Side-chain changes in a nanobody against a pyrin domain-containing protein

The starting design was a nanobody (VHH) modelled against a largely helical surface of a pyrin domain-containing protein from Percomorphaceae.

Target sequence, possibly one domain of the protein: MTTFTEVLLQTLEDLGDDDFKKFKWYLWQKGALDGFPEIGKSRLENADRLDTVDQMVQTYGTNTVKVTRIVLVKINQNNLPNPSESDLHRALHHRGRDWRGQ

Starting nanobody: QLQLVETGGGLVKPGGSLRLSCVVSGFTVSNHTMAWVRQAPGKELEWVSSIYAFFELIYYEDSVKGRFTISTDNAKNTLYLQMSSLKPEDTAVYYCARAARFFSRGDFDHWGQGTQVTVSS

Folding the sequences together gives this model.
């Protein structure tokens, strides 16, 4: 549970399906990765989260965390840069959860 | 058992500084997106700052940028909020929280009890 590949897998599992699709999309975009090489679309288009971690480790080695950060920043810039008051409030009420953690 | 315990709140004059701490047990603080969320008297919850320390990702609400610094100490499994140039509008209960999903910044699955920060002349 403490290895970097386990943290990476958990990160991809914590992405919703739409964000995971964007994650893979950025990995095969030429020029999107601050000079790191893209991974070919054919290797990723049908890859699940575990396969994607394996492809990234094989391609980037010790730079896997750096590349992951680059893609996460790009996804975040295109989604919501900061949560709004209404997003925070709705999420707490929709789940029926006391915002104090109960 | 997951626990988040905030400390460090108090009364401070405008322009002053305060450091909040959140001691975490039951999970590794750097492997999750952690946040500070505050609630001023009579107001709704307001997200303040988030950090995912493993990836060195840090975000701030616009009104606190340049005044607040979020950080972690892995050895102590502790989240911090260093607050400077405090203003009366920073008066609130400050909560430490863990995000339920990476990009869902309004969805938190665990909260601390809160610590009161009061900025008053």
């Amino acid at each position: 549970m403490t290895t970097f590949t386990e943290v990476l897998l958990q990160t991809l599992e914590d992405l919703g399906d739409d964000d995971f699709k964007k994650f893979k999309w950025y990995l095969w975009q030429k020029g999107a990765l601050d000079g790191f090489p893209e991974i070919g679309k054919s290797r990723l288009e049908n890859a699940d989260r575990l396969d994607t971690v394996d492809q990234m480790v094989q391609t980037y080695g010790t730079n896997t965390v750096k590349v992951t950060r680059i893609v996460l920043v790009k996804i975040n810039q295109n989604n919501l840069p900061n949560p709004s008051e209404s997003d925070l409030h709705r999420a707490l009420h929709h789940r029926g959860r006391d915002w104090r953690g109960q | 058992q997951l626990q988040l315990v905030e400390t460090g709140g108090g009364l401070v004059k405008p322009g002053g500084s305060l450091r909040l701490s959140c001691v975490v047990s039951g999970f590794t603080v750097s492997n999750h997106t952690m946040a500070w969320v505050r609630q001023a008297p009579g107001k709704e919850l307001e997200w303040v700052s988030s950090i995912y320390a493993f990836f060195e990702l840090i975000y701030y609400e616009d009104s606190v940028k340049g005044r607040f610094t979020i950080s972690t100490d892995n050895a102590k499994n502790t989240l911090y909020l260093q607050m400077s140039s405090l203003k009366p509008e920073d008066t609130a209960v400050y909560y430490c929280a863990r995000a339920a999903r990476f990009f869902s910044r309004g969805d938190f699955d665990h909260w601390g009890q809160g610590t009161q920060v009061t900025v008053s002349s």

All structures and mutational effects were inferred from computer predictions, and none was measured. Numbering runs sequentially along each chain and follows no antibody scheme.

In the binder's CDR2, F54 lay against target F4, V7 and V65, F55 against target T11, V65, T68 and L72, and L57 against target R69 and L72. In CDR3, F102 and F103 both met target L15 and L72. The binder's framework also took part, with V37, L45 and W111 gathered around target L88 and L92. Each mutant was made from, and compared with, the best design so far, called the incumbent.

1. Predicted binding to the target after L57→E was greatly reduced. The CDR2 leucine had rested on target R69 and L72, and the mutant could not be docked with confidence. Glutamate might have paired with the arginine, but the cost of placing a charge on a hydrophobic contact probably dominated.

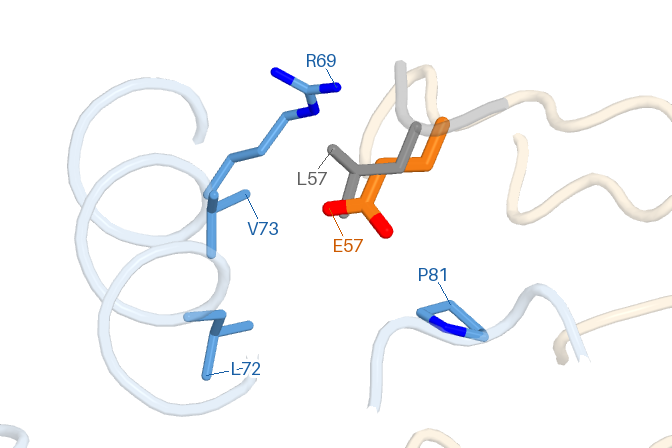
L57→E beside target R69, L72 and V73, with the old side chain gray, the new one orange and target residues blue. Dashes in these pictures mark polar contacts in a single prediction; the text goes by what most predictions agree on, which may be fewer bonds.

2. The F108→Y variant kept about the same predicted affinity. This CDR3 ring still lay on target L88 and now also reached target P83. The hydroxyl seemed to fit without adding much, and the starting design remained the incumbent.

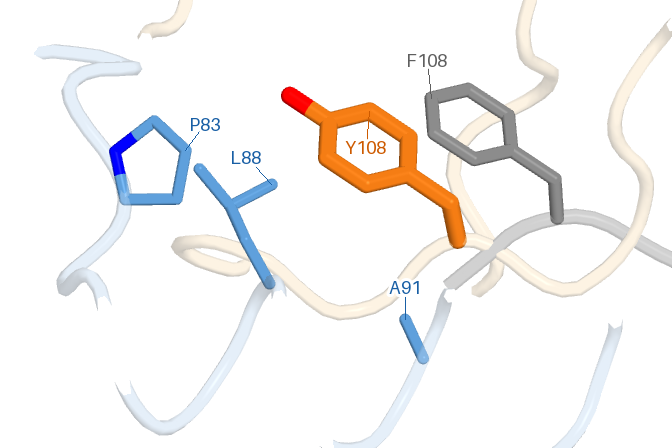
F108→Y with target P83, L88 and A91.

3. Once L57→V, F102→L and R105→F were introduced, the modelled interaction persisted essentially unaltered. Binder V57 kept target L72 but lost R69, while in CDR3, L102 kept target L15 and traded L72 for D14. Binder F105 settled on target P81, where arginine had only grazed the loop. Smaller hydrophobic residues appeared tolerable at 57 and 102 in this combination, which was not retained.

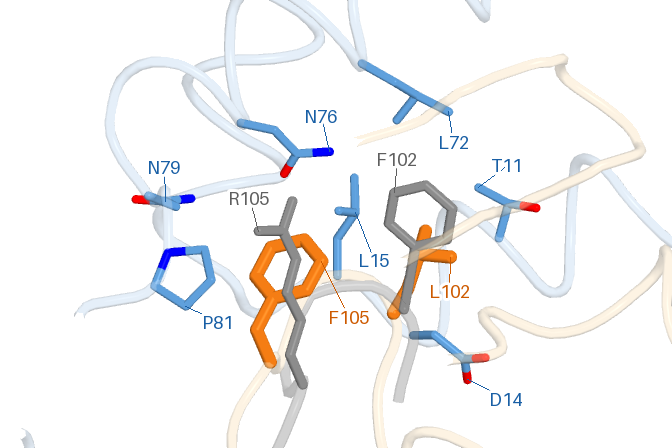
F102→L and R105→F with target residues including D14, L15, L72 and P81.

4. F54→I, G106→L and D107→A together made computed binding little different. Binder I54 held target F4 and V7 but no longer reached V65. In CDR3, L106 leaned on target P83 and D87, and alanine removed the salt bridge from binder D107 to target R95. Gains and losses may have cancelled, and the incumbent stood.

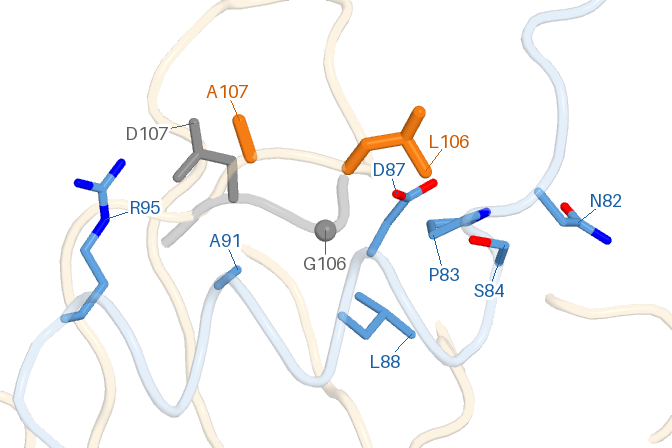
G106→L and D107→A near target P83, D87 and R95.

5. Predicted binding after Y52→F, F54→I and F108→Y improved. Without its hydroxyl, CDR2 residue 52 gave up a hydrogen bond to target T11 and packed against target V7. The pose shifted: binder I54 lost target V65, binder Y108 moved from target L88 to P83, and binder F55 picked up target F4. A more hydrophobic CDR2 face may have suited this helix. The other two mutations had appeared in neutral mutants, but Y52→F was never tested alone, so the credit stayed with the trio. This mutant became the incumbent.

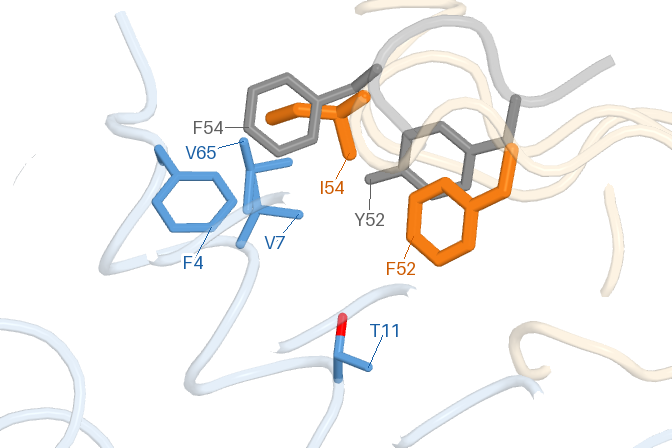
F54→I and Y52→F with target F4, V7, T11 and V65.

6. The F55→M variant lost predicted affinity and was dropped. The incumbent's CDR2 ring sat among target F4, V7, L8, T11, T68 and L72, whereas the mutant had no reliable placement. Methionine is hydrophobic too, so the site probably depended on the ring's breadth and rigidity.

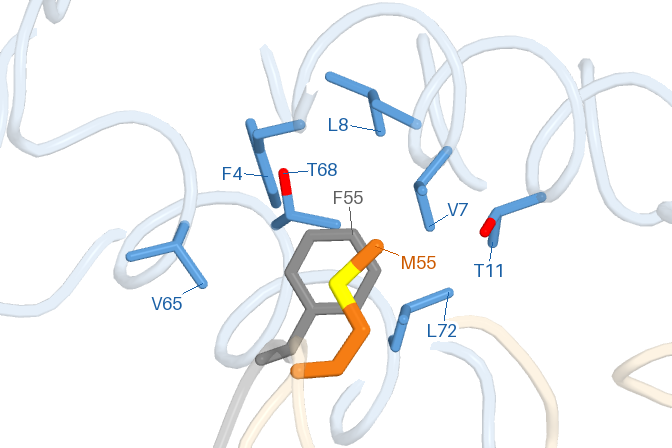
F55→M among target F4, V7, L8, T11, T68 and L72.

7. With R105→V introduced, the computed interaction stayed about as strong. The CDR3 arginine had lain against target L80, while valine found no consistent partner and the pose moved. That contact seemed dispensable, and the incumbent was unchanged.

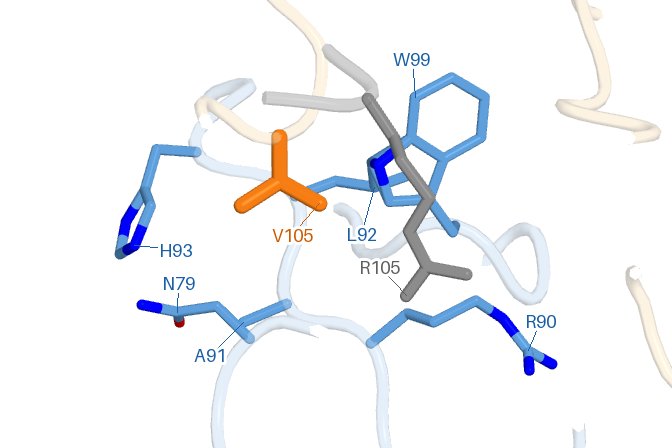
R105→V, with the old binder laid onto the new pose and target N79, R90, A91, L92, H93 and W99 drawn.

8. F55→N with G106→W made predicted binding far weaker. A small polar amide replaced the ring in the target's hydrophobic patch, and a bulky indole replaced a CDR3 glycine that had skimmed target P81, N82, P83 and D87. No dependable pose emerged. Lost packing at 55 was a plausible cause, though crowding at 106 could have contributed. Neither mutation was kept.

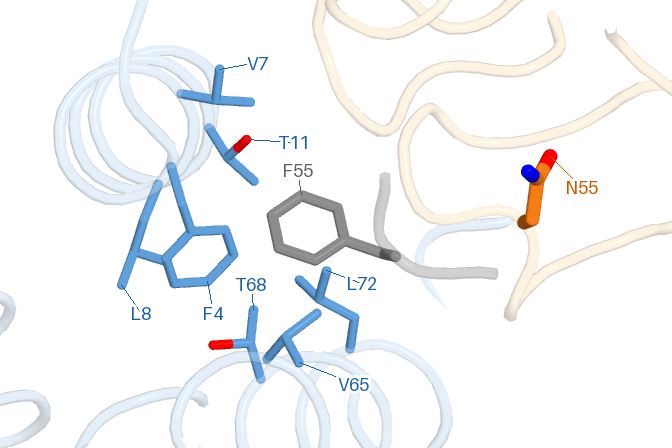
F55→N, with the mutant laid onto the earlier design's pose, near target F4, L8, T11, T68 and L72.

9. Modelled binding after F55→T was reduced, and the binder's position became uncertain. Short, partly polar threonine presumably could not span the space from target F4 and L8 to T68 and L72 as the ring had. The incumbent kept F55.

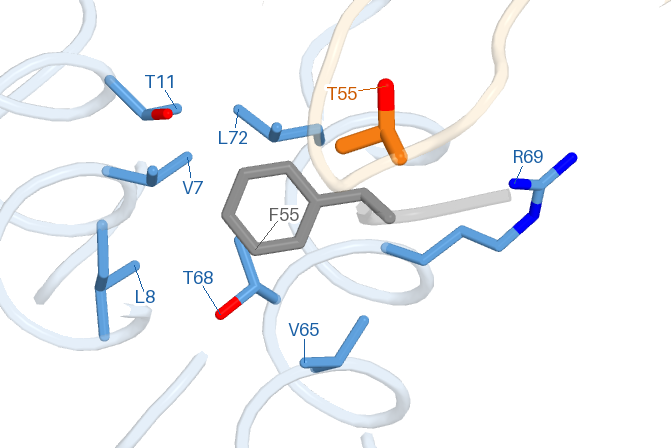
F55→T with target V7, L8, T11, T68 and L72.

10. The E56→S variant roughly held its predicted affinity. CDR2 residue 56 kept its backbone hydrogen bond to target R69, which may explain why the side chain mattered little. The pose shifted, bringing binder L45 onto target L92 and binder F103 onto target L15, but the mutant did not displace the incumbent.

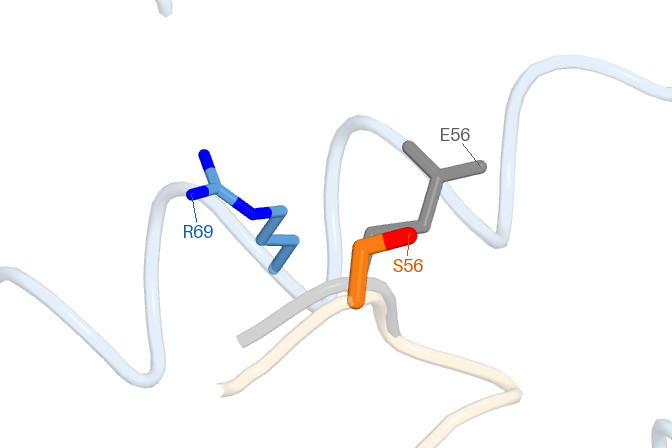
E56→S beside target R69.

11. Once S104→Q was introduced, the modelled interaction remained much as before. The CDR3 serine had brushed target N79 and L80, and glutamine only brushed target P81. The longer polar side chain apparently found nothing to hold, and serine stayed.

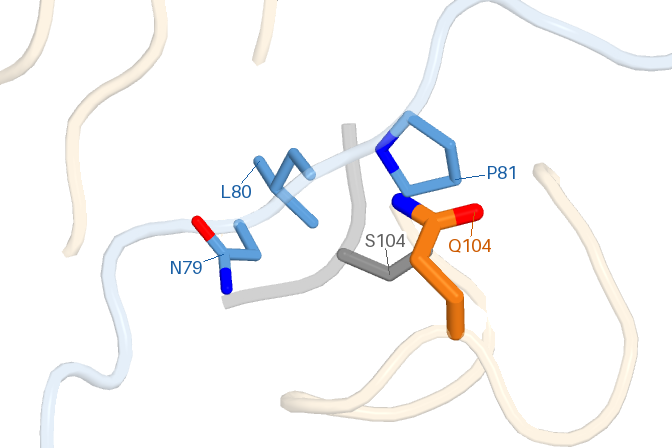
S104→Q with target N79, L80 and P81.

12. F102→P made predicted binding stronger. Proline kept the contacts with target T11 and D14 and lost target L72. Its CDR3 neighbour F103, however, gained packing on target D14 and L15 and a backbone hydrogen bond to that aspartate. Proline restricts the backbone, so it may have held the loop in a shape that presented F103 better. The mutation was carried into the new incumbent.

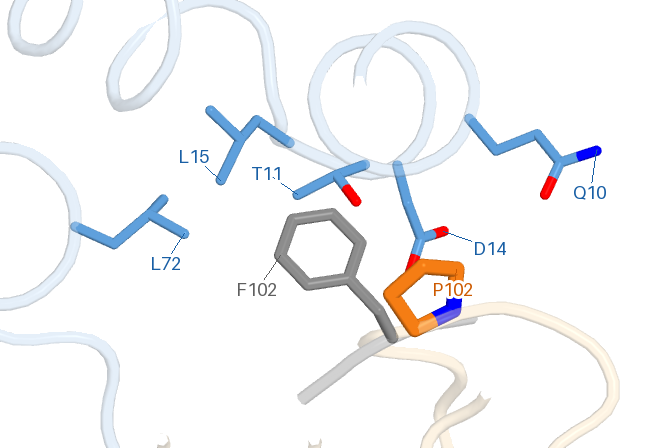
F102→P with target Q10, T11, D14, L15 and L72.

13. Computed binding after Y59→W, R101→Y and Y108→H was reduced. In a shifted pose, CDR2 residue 59 spread from target N78 to Q77 and L80 and hydrogen-bonded to that loop's backbone. Binder H108 left target P83 for hydrogen bonds with target D87 and R90. Against this, CDR3 residue 101 lost its salt bridge to target D14, binder F103 lost packing there, and binder W47 lost packing on target N82. The new hydrogen bonds apparently did not compensate, though no single mutation could be blamed. All three were discarded.

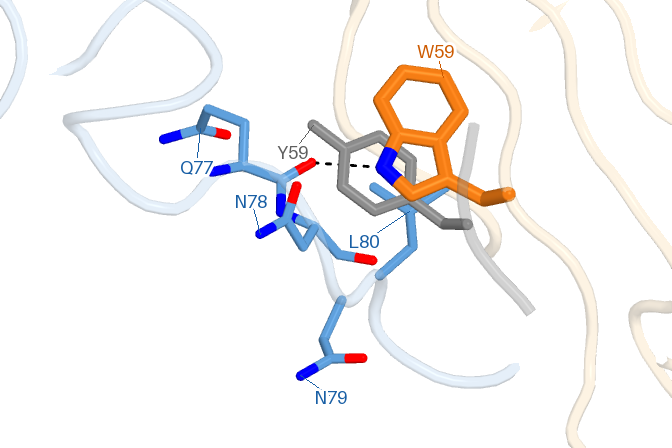
Y59→W along target Q77, N78, N79 and L80.

14. The S104→R variant suffered a large loss of predicted affinity and was rejected. Serine had hardly touched target D14 and P81, and arginine only grazed the aspartate, forming no salt bridge. Elsewhere, binder W47, F52 and F55 lost packing on target N82, V7 and L8, respectively. The long, charged side chain may have unsettled the binder's seating, but its own contacts did not explain so large a drop.

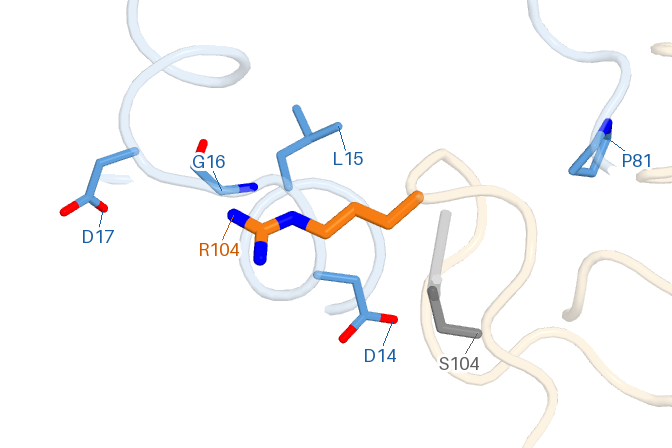
S104→R near target D14, L15, D17 and P81.

15. Once S50→R, R105→T and G106→Y were introduced, the modelled interaction weakened sharply. In CDR2, R50 pressed on target L80, which serine had scarcely reached. Binder residue 105 moved from target P81 to L80, and binder Y106 took up target P81. Extra bulk or a poorly solvated charge beside this loop might have been costly, but the contacts gave no clear cause. The incumbent stayed.

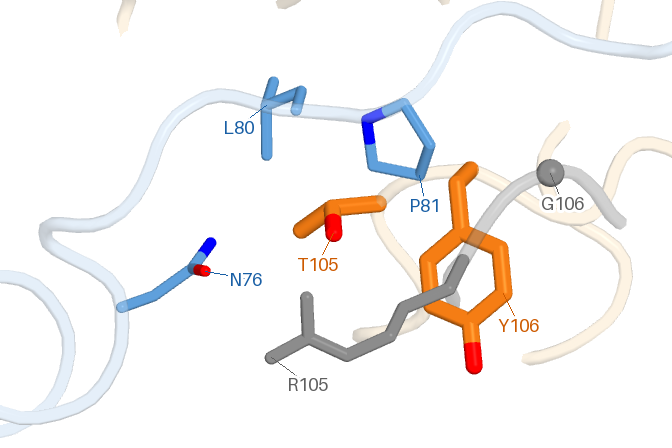
R105→T and G106→Y, with the old binder laid onto the new pose, near target N76, L80 and P81.

16. I54→F with R101→G made predicted binding stronger. The restored CDR2 ring reached target V65 as well as F4 and V7, while glycine surrendered the salt bridge to target D14. As the pose shifted, binder L57 gained target R69, binder P102 gained target L15, and binder L45 formed a backbone hydrogen bond to target N82. Binder W47, F52 and F55 lost the same packing as with S104→R, so those losses alone were a poor guide. Fuller packing at 54, a freer CDR3, or both may have helped, and the pair was kept.

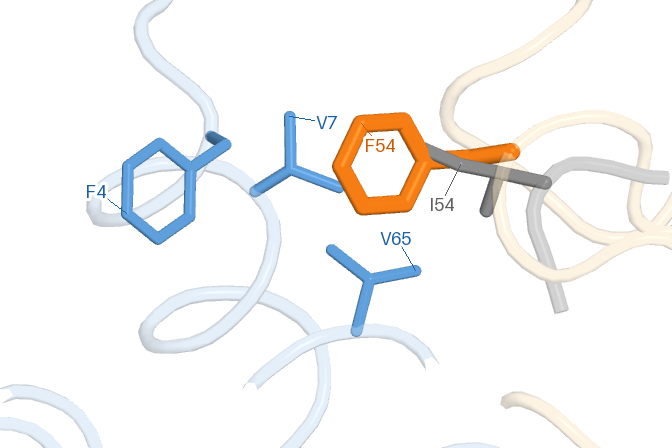
I54→F with target F4, V7 and V65.

That mutant was the best overall, and was predicted to bind far better than the start. It differed from it by Y52→F, R101→G, F102→P and F108→Y.

Final nanobody: QLQLVETGGGLVKPGGSLRLSCVVSGFTVSNHTMAWVRQAPGKELEWVSSIFAFFELIYYEDSVKGRFTISTDNAKNTLYLQMSSLKPEDTAVYYCARAAGPFSRGDYDHWGQGTQVTVSS

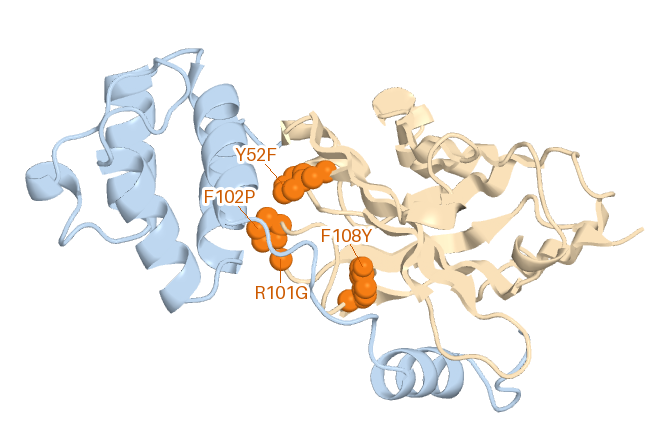
The whole final complex, with the target pale blue, the binder pale orange and side chains that differ from the start as orange spheres.

Against this target, the predictions favored a hydrophobic CDR2 covering the helical patch around target V7, T11, V65 and L72. Binder position 55 preferred phenylalanine over every replacement tried, and 57 suited an aliphatic residue. The best design also had phenylalanine at 52 and 54, although both arrived with other mutations and F52 ended without a steady contact. In CDR3, the favored arrangement was proline at 102, between glycine and an F103 that lay across target L15, I75 and N76. Binder Y108 and framework residues V37, L45, Y95 and W111 covered a second patch around target P83 and L88.

Binder positions 56 and 105 tolerated substitution, and the best design did without the salt bridges to target D14 and R95. The predictions disfavored losing the ring at binder 55, glutamate at 57 and arginine at 104. They also disfavored the combination of W59, Y101 and H108, and both combinations that put a large aromatic residue at 106. Added contacts alone did not promise stronger predicted binding.